Biochemist: The target is a DUF1508 domain-containing protein from Gammaproteobacteria.

Target sequence: MFEIYKDRSGKSRFRLRARNGEIICASQGYVSRSGCMKGIKSLAKNSASKDSFDAKQNRAGKWSFNVRAANNKVIATSQSYADKASMNRGIKSIMTNAPKLKIK

Starting minibinder: SEEGMSEEDQLNFDLFTSFVGELSPKKRERLRRLFRENPEILEKAREIAIRYGEDLTPEEIVDKANFTPEEREELLRILRAQ

Predicted structure:
């Protein structure tokens, strides 16, 4: 489920929430709700392709991924995973479900 | 400026600062330096920002994460400073 909210500076942001209530990934701030809506649609579209996911081991040794648009901008960044297998399961879950999710 | 941070680090920093609220330029720079020098602290901070959103005080933020006592003290020192 995608959720849109306003941050303290008045920018719109979105986050993707799992069925267990945990936030899977979160976006940067957008200057408008319209831009944020485009960001969500971009995430849902690009999540159909494994090439949109940029998996990295963070400098703390944990695994995470970014979802990138066609222009290589980071649309959203994931939670941290203790190992690569757990991260890959998170990626697969997004690829399966995010194109089907509705915007609140 | 954000020249010393990767695009990912900038996103994570941005997430956390939107979570803790408005910061003076000096607090923002101190926090940026802390995260640059202590990547484990930045990682824990991004996990809170991703998990909890915008409804927590500085004290609640450091209580919700797996910060060590030392990390907790350093964060509170920055977040409470004028």
């Amino acid at each position: 489920m995608f959720e849109i909210y306003k941050d303290r500076s008045g920018k719109s942001r979105f986050r993707l929430r799992a069925r267990n209530g945990e936030i899977i990934c979160a976006s940067q701030g957008y200057v408008s709700r319209s831009g944020c809506m485009k960001g969500i649609k971009s995430l849902a579209k690009n999540s159909a392709s494994k090439d949109s996911f940029d998996a990295k081991q963070n400098r703390a040794g944990k695994w995470s991924f970014n979802v990138r648009a066609a222009n290589n901008k980071v649309i959203a960044t994931s939670q941290s995973y203790a190992d690569k297998a757990s991260m890959n399961r998170g990626i697969k879950s997004i690829m399966t479900n995010a194109p089907k999710l509705k915007i609140k | 400026s954000e020249e010393g941070m990767s695009e990912e680090d900038q996103l994570n920093f941005d997430l956390f600062t939107s979570f803790v609220g408005e910061l003076s330029p000096k607090k923002r720079e101190r926090l940026r330096r802390l995260f640059r020098e202590n990547p484990e602290i930045l990682e824990k901070a991004r996990e809170i920002a991703i998990r909890y959103g915008e409804d927590l005080t500085p004290e609640e933020i450091v209580d919700k994460a797996n910060f060590t006592p030392e990390e907790r003290e350093e964060l509170l020192r920055i977040l409470r400073a004028q």

Structural biologist: Every structure here, and every gain, loss or tie, is computed rather than measured.

Biochemist: What does N to H at binder position 12 do?

Structural biologist: N12, in helix 1, grazes target T77. The mutant comes out about level in the prediction, so the starting design remains our reference, the best so far. The histidine has no reliable placement to interpret.

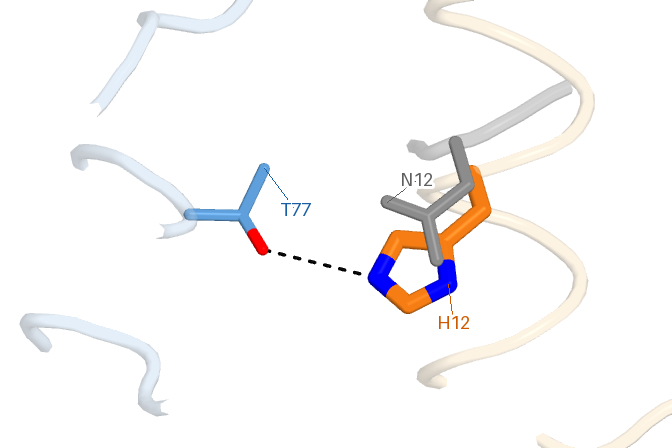
N to H at position 12 near target T77, with the old side chain gray, the new one orange and target residues blue. Only one of the repeated predictions is pictured each time, with dashes for its possible hydrogen bonds; the description keeps to bonds found in a majority of the models.

Biochemist: And L to S at position 42 with E to R at 43?

Structural biologist: In helix 3, L42 has no consistent target contact, while E43 hydrogen-bonds to target N58 and S80. The pair comes out behind in the prediction. Its pose is uncertain, but arginine might repel target R59, or serine might destabilize the helix.

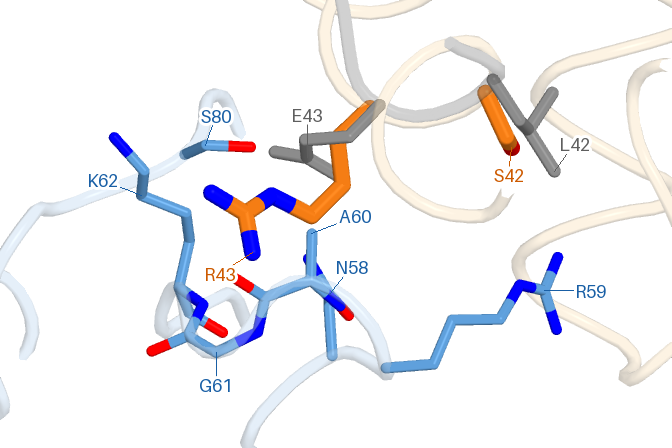
L to S at 42 and E to R at 43, overlaid on the reference pose near target N58, R59 and S80.

Biochemist: What about R to L at position 46?

Structural biologist: R46, in helix 3, hydrogen-bonds to target T77, S80 and the S78 backbone. This mutant is expected to be a weaker binder. No dependable pose emerges, though leucine's side chain cannot form those bonds, which may explain the loss.

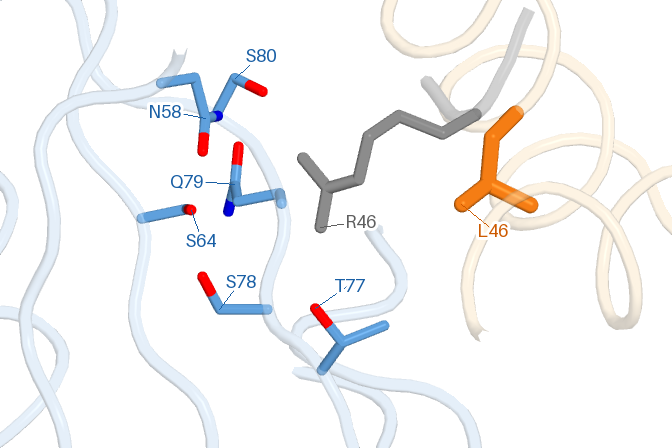
R to L at 46, overlaid on the reference pose near target T77, S78 and S80.

Biochemist: G to D at position 21?

Structural biologist: This loop glycine brushes target R8. The modelled interface deteriorates, leaving the pose unclear. Perhaps the loop needs glycine's flexibility.

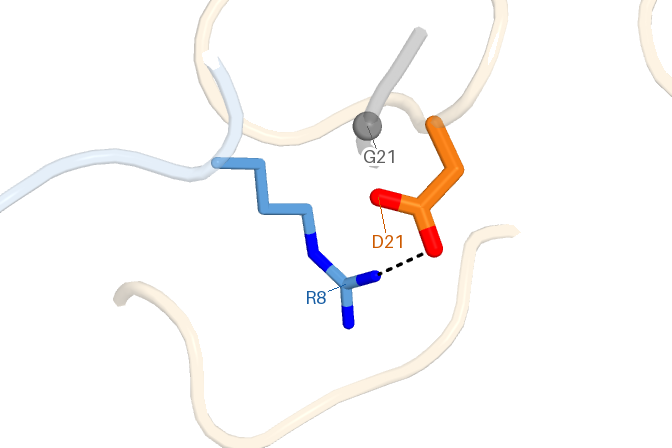
G to D at 21, beside target R8.

Biochemist: How does R to N at position 51 fare?

Structural biologist: R51, in a binder loop, only skims target E22 and I23. The mutant falls behind in the prediction. It cannot be placed reliably, and those faint contacts don't explain the result.

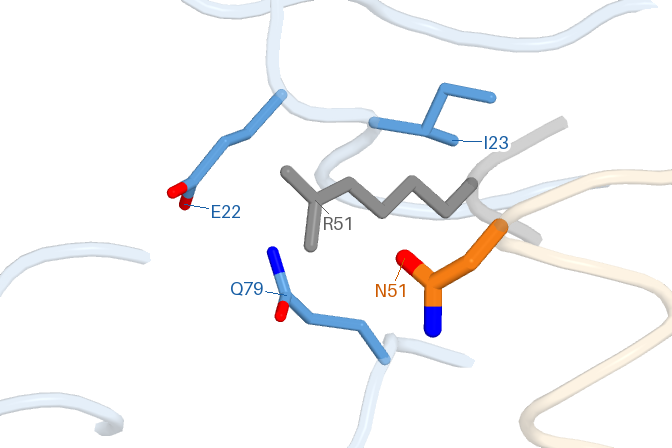
R to N at 51, with target E22, I23 and Q79.

Biochemist: And I to V at position 50?

Structural biologist: I50, in helix 3, rests against target S78 and Q79. A weaker binder is expected. The geometry is unsettled, but valine may be too short to fill that space.

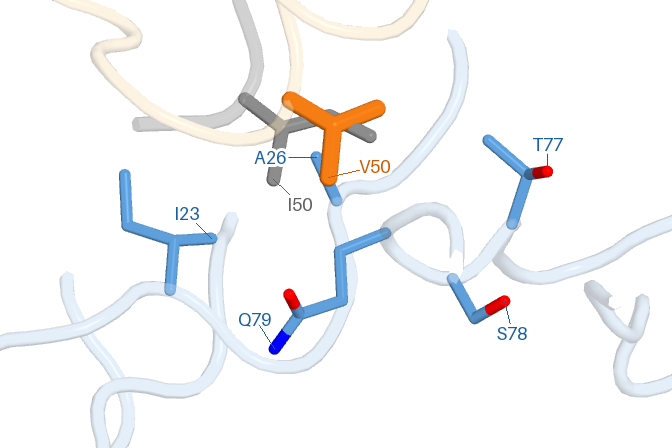
I to V at 50, near target S78 and Q79.

Biochemist: What about E to D at position 43 with R to K at 46?

Structural biologist: Between them, the old residues hydrogen-bond to target N58, T77, S78 and S80. The modelled interface improves, and this becomes the reference. D43 lies against target N58 and forms a salt bridge with R59, while K46 keeps the bonds to T77 and the S78 backbone. Elsewhere, binder E54 meets target R8, and binder L11 leaves target Q28. The new charge pair plausibly helps, but neither edit can be credited separately.

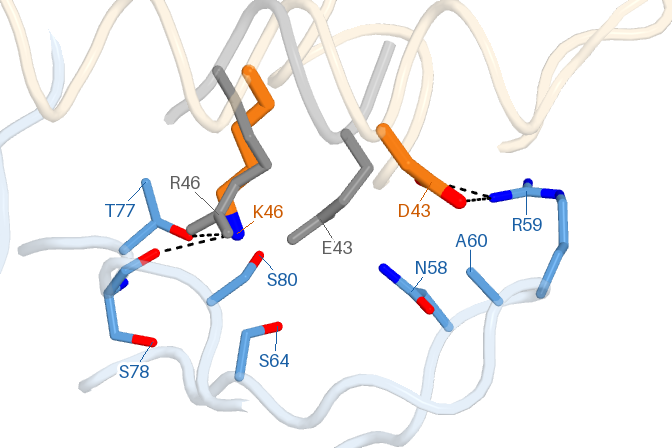
E to D at 43 and R to K at 46, with target N58, R59, T77 and S78.

Biochemist: E to D at position 47?

Structural biologist: E47, in helix 3, forms a salt bridge with target K62 and a hydrogen bond with S80. The prediction is essentially unchanged, so the reference stays. D47 adds a bond to the target's S80 backbone but loses the bridge. Binder K46 also loses its bond to target T77, and binder E54 its packing against target R8. Gains and losses may cancel.

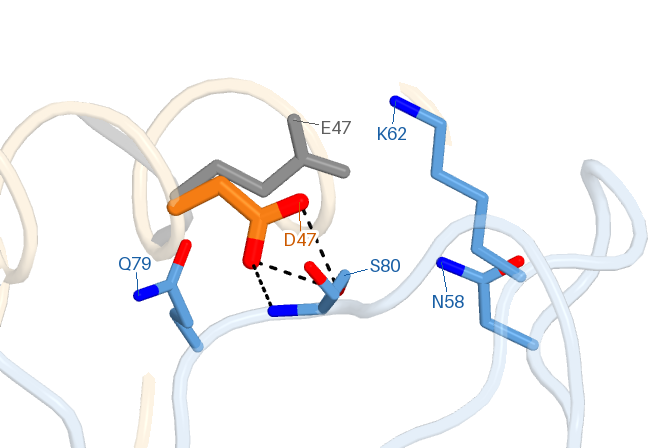
E to D at 47, near target K62 and S80.

Biochemist: What does D to N at position 9 do?

Structural biologist: D9, in helix 1, makes marginal contact with target R59. The mutant comes out behind in the prediction. Without a trustworthy pose, lost attraction to that arginine is only a guess.

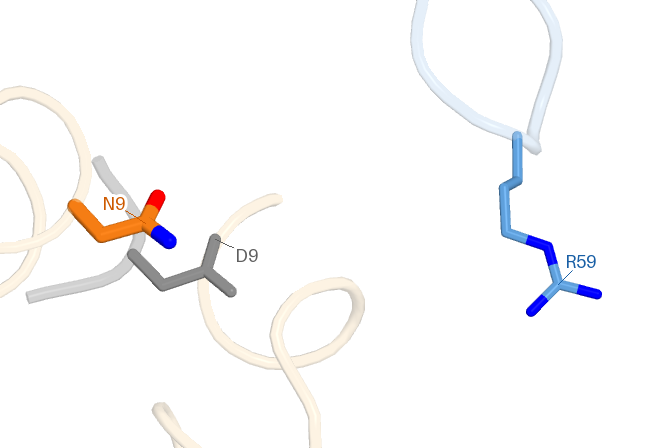
D to N at 9, beside target R59.

Biochemist: And K to S at position 46 with R to I at 51?

Structural biologist: K46 bonds to target T77 and the S78 backbone, while R51 grazes target I23 and Q79. The modelled interface deteriorates sharply, with no clear pose. Serine probably cannot reach lysine's partners, although replacing R51 may contribute too.

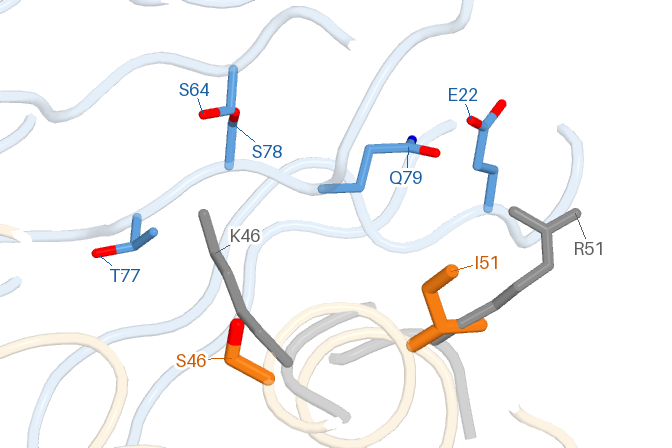
K to S at 46 and R to I at 51, with target T77, S78 and Q79.

Biochemist: E to D at position 8 with S to T at 18?

Structural biologist: Both sit in helix 1. E8 forms a salt bridge with target K56, and S18 touches target D7 and hydrogen-bonds to R13. A much weaker binder is expected, and its contacts are uncertain. The shorter acid might miss K56, or threonine's extra methyl might crowd the target.

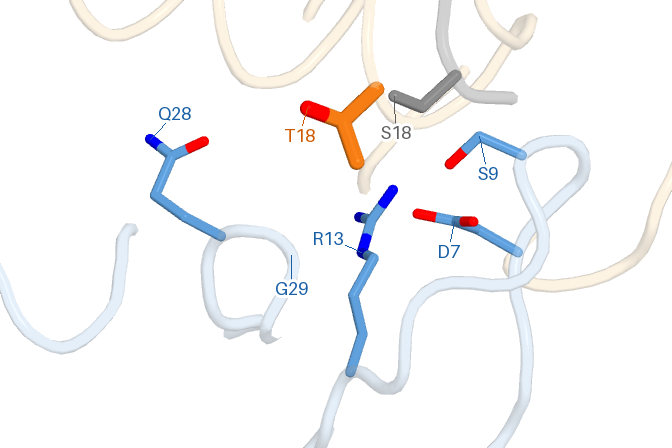
S to T at 18, near target D7 and R13.

Biochemist: What about S to G at position 18?

Structural biologist: That replaces the same serine, lying against target D7 and R13. The mutant comes out ahead in the prediction and becomes the reference. G18 forms a backbone-to-backbone hydrogen bond with target R8, suggesting that dropping the side chain allows a closer fit. The backbones of binder D14 and G53 gain bonds to target R13 and R15, respectively. Binder L11 regains target Q28, while binder E54 lets go of target R8.

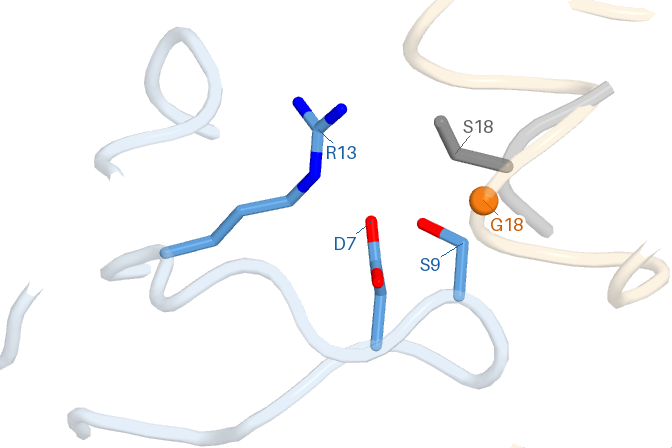
S to G at 18, with target D7, S9 and R13.

Biochemist: And L to F at position 11?

Structural biologist: L11, in helix 1, nestles against target Q28, V74 and T77. The modelled interface improves, giving a new reference. F11 keeps those partners and adds target S27, I75 and A76, although binder G53 loses its bond to target R15. The broad aromatic ring probably covers the target's strands more fully.

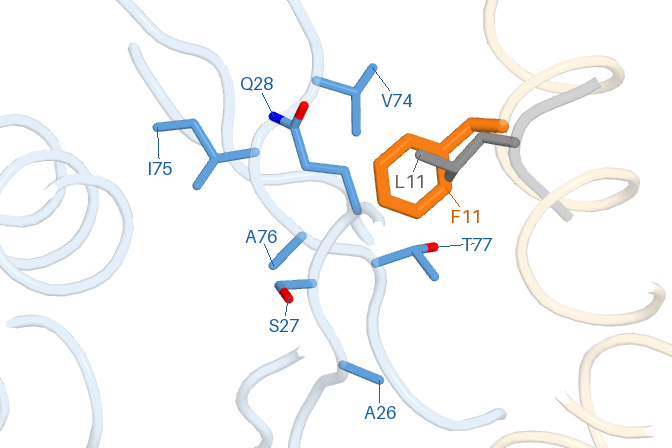
L to F at 11, with target S27, Q28 and V74 through T77.

Biochemist: How does D to L at position 14 fare?

Structural biologist: D14, in helix 1, forms salt bridges with target K11 and R13, and its backbone bonds to R13. The mutant falls far behind in the prediction. L14 retains only the backbone bond, and binder L15 loses its packing against target R13. This positive patch apparently needs an opposite charge.

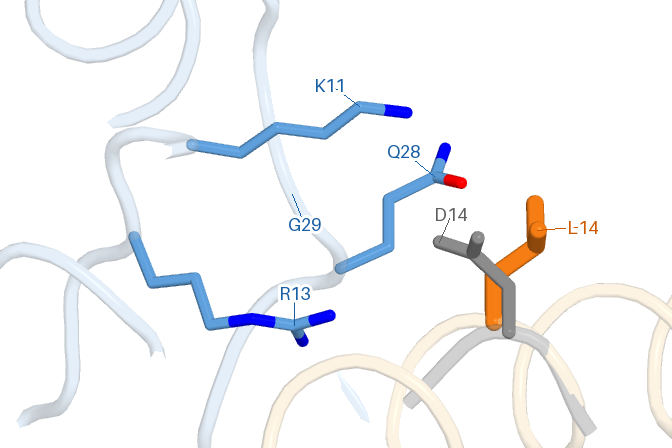
D to L at 14, beside target K11 and R13.

Biochemist: G to Q at position 18 with E to Q at 54?

Structural biologist: G18 bonds to the target's R8 backbone, while loop residue E54 has no lasting contact. The mutant is expected to be a weaker binder. Q18 keeps the backbone bond, hydrogen-bonds to target Y5 and presses against D7 and R13, while Q54 brushes target R15. Binder D14 gains a bond to the target's G29 backbone, but binder L15 loses target R13. Extra bulk or the lost negative charge may outweigh the added contacts.

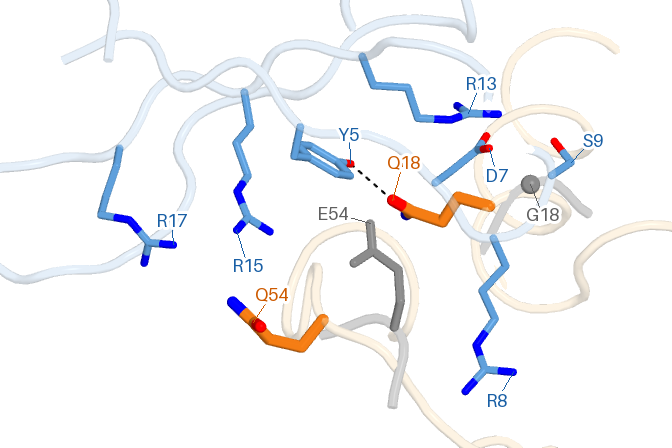
G to Q at 18 and E to Q at 54, with target Y5, D7, R8, R13 and R15.

Biochemist: What about F to P at position 11 with G to S at 18?

Structural biologist: F11 covers target S27, Q28 and V74 through T77, and G18 bonds to target R8. The modelled interface deteriorates greatly. P11 touches only target V74, while S18 keeps the backbone bond and meets target D7. Binder L15 loses target R13, and binder K46 its bond to target T77. Proline likely sacrifices packing and strains the helix, though serine has already ranked below glycine here.

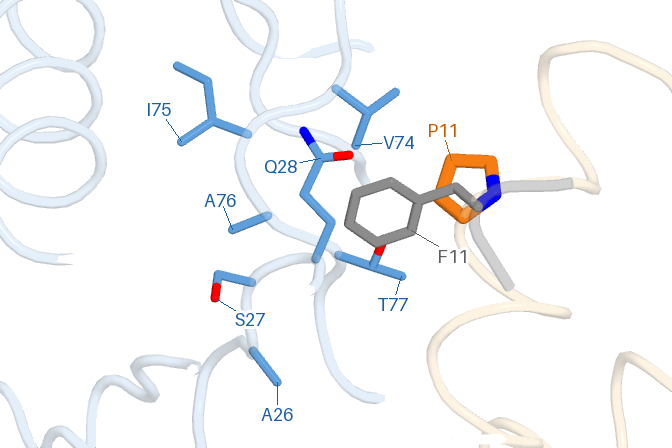
F to P at 11, with target S27, Q28 and V74 through T77.

Biochemist: And E to Q at position 7 with E to D at 47?

Structural biologist: E7, in helix 1, forms a salt bridge with target R68. E47 bridges to target K62 and touches S80. This mutant is expected to be a stronger binder and becomes the reference. Q7 hydrogen-bonds to target R68, and D47 to the target's S80 backbone. Binder D43, I50 and R51 gain contacts with target R59, S78 and Q79, respectively, so helix 3 may seat more snugly. The edit at 47 makes little difference alone, but that comparison uses an earlier reference, so the credit remains open.

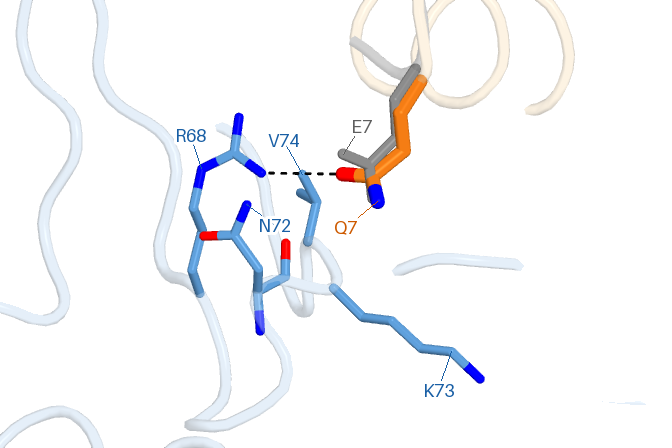
E to Q at 7, near target R68 and V74.

Biochemist: Which design is best overall?

Structural biologist: That last reference, which comes out far ahead of the start in the prediction and has a confidently modelled interface. It carries forward Q7, F11, G18, D43, K46 and D47.

Final sequence: SEEGMSQEDQFNFDLFTGFVGELSPKKRERLRRLFRENPEILDKAKDIAIRYGEDLTPEEIVDKANFTPEEREELLRILRAQ

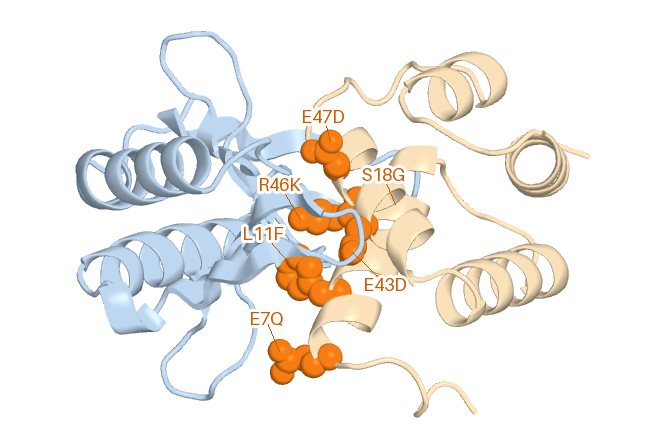
The whole final complex, with the target pale blue, the binder pale orange and side chains that differ from the start as orange spheres.

Biochemist: So what does this target want from a binder?

Structural biologist: The predictions favor an interface carried by two helices. On helix 1, they favor an aromatic ring at 11 over target V74 through T77, an acid at 14 near target K11 and R13, and glycine at 18 against the target's R8 backbone. On helix 3, they favor a long, basic hydrogen-bond donor at 46 for target T77 and S78, and isoleucine at 50. Glutamine at 7 and aspartates at 43 and 47 suit target R68, R59 and S80, though their support comes from paired edits.

The predictions argue against leucine at 14 or 46, valine at 50, and casually replacing binder D9, G21 or R51 because their contacts look faint. Paired edits also caution against proline at 11 and bulk at 18.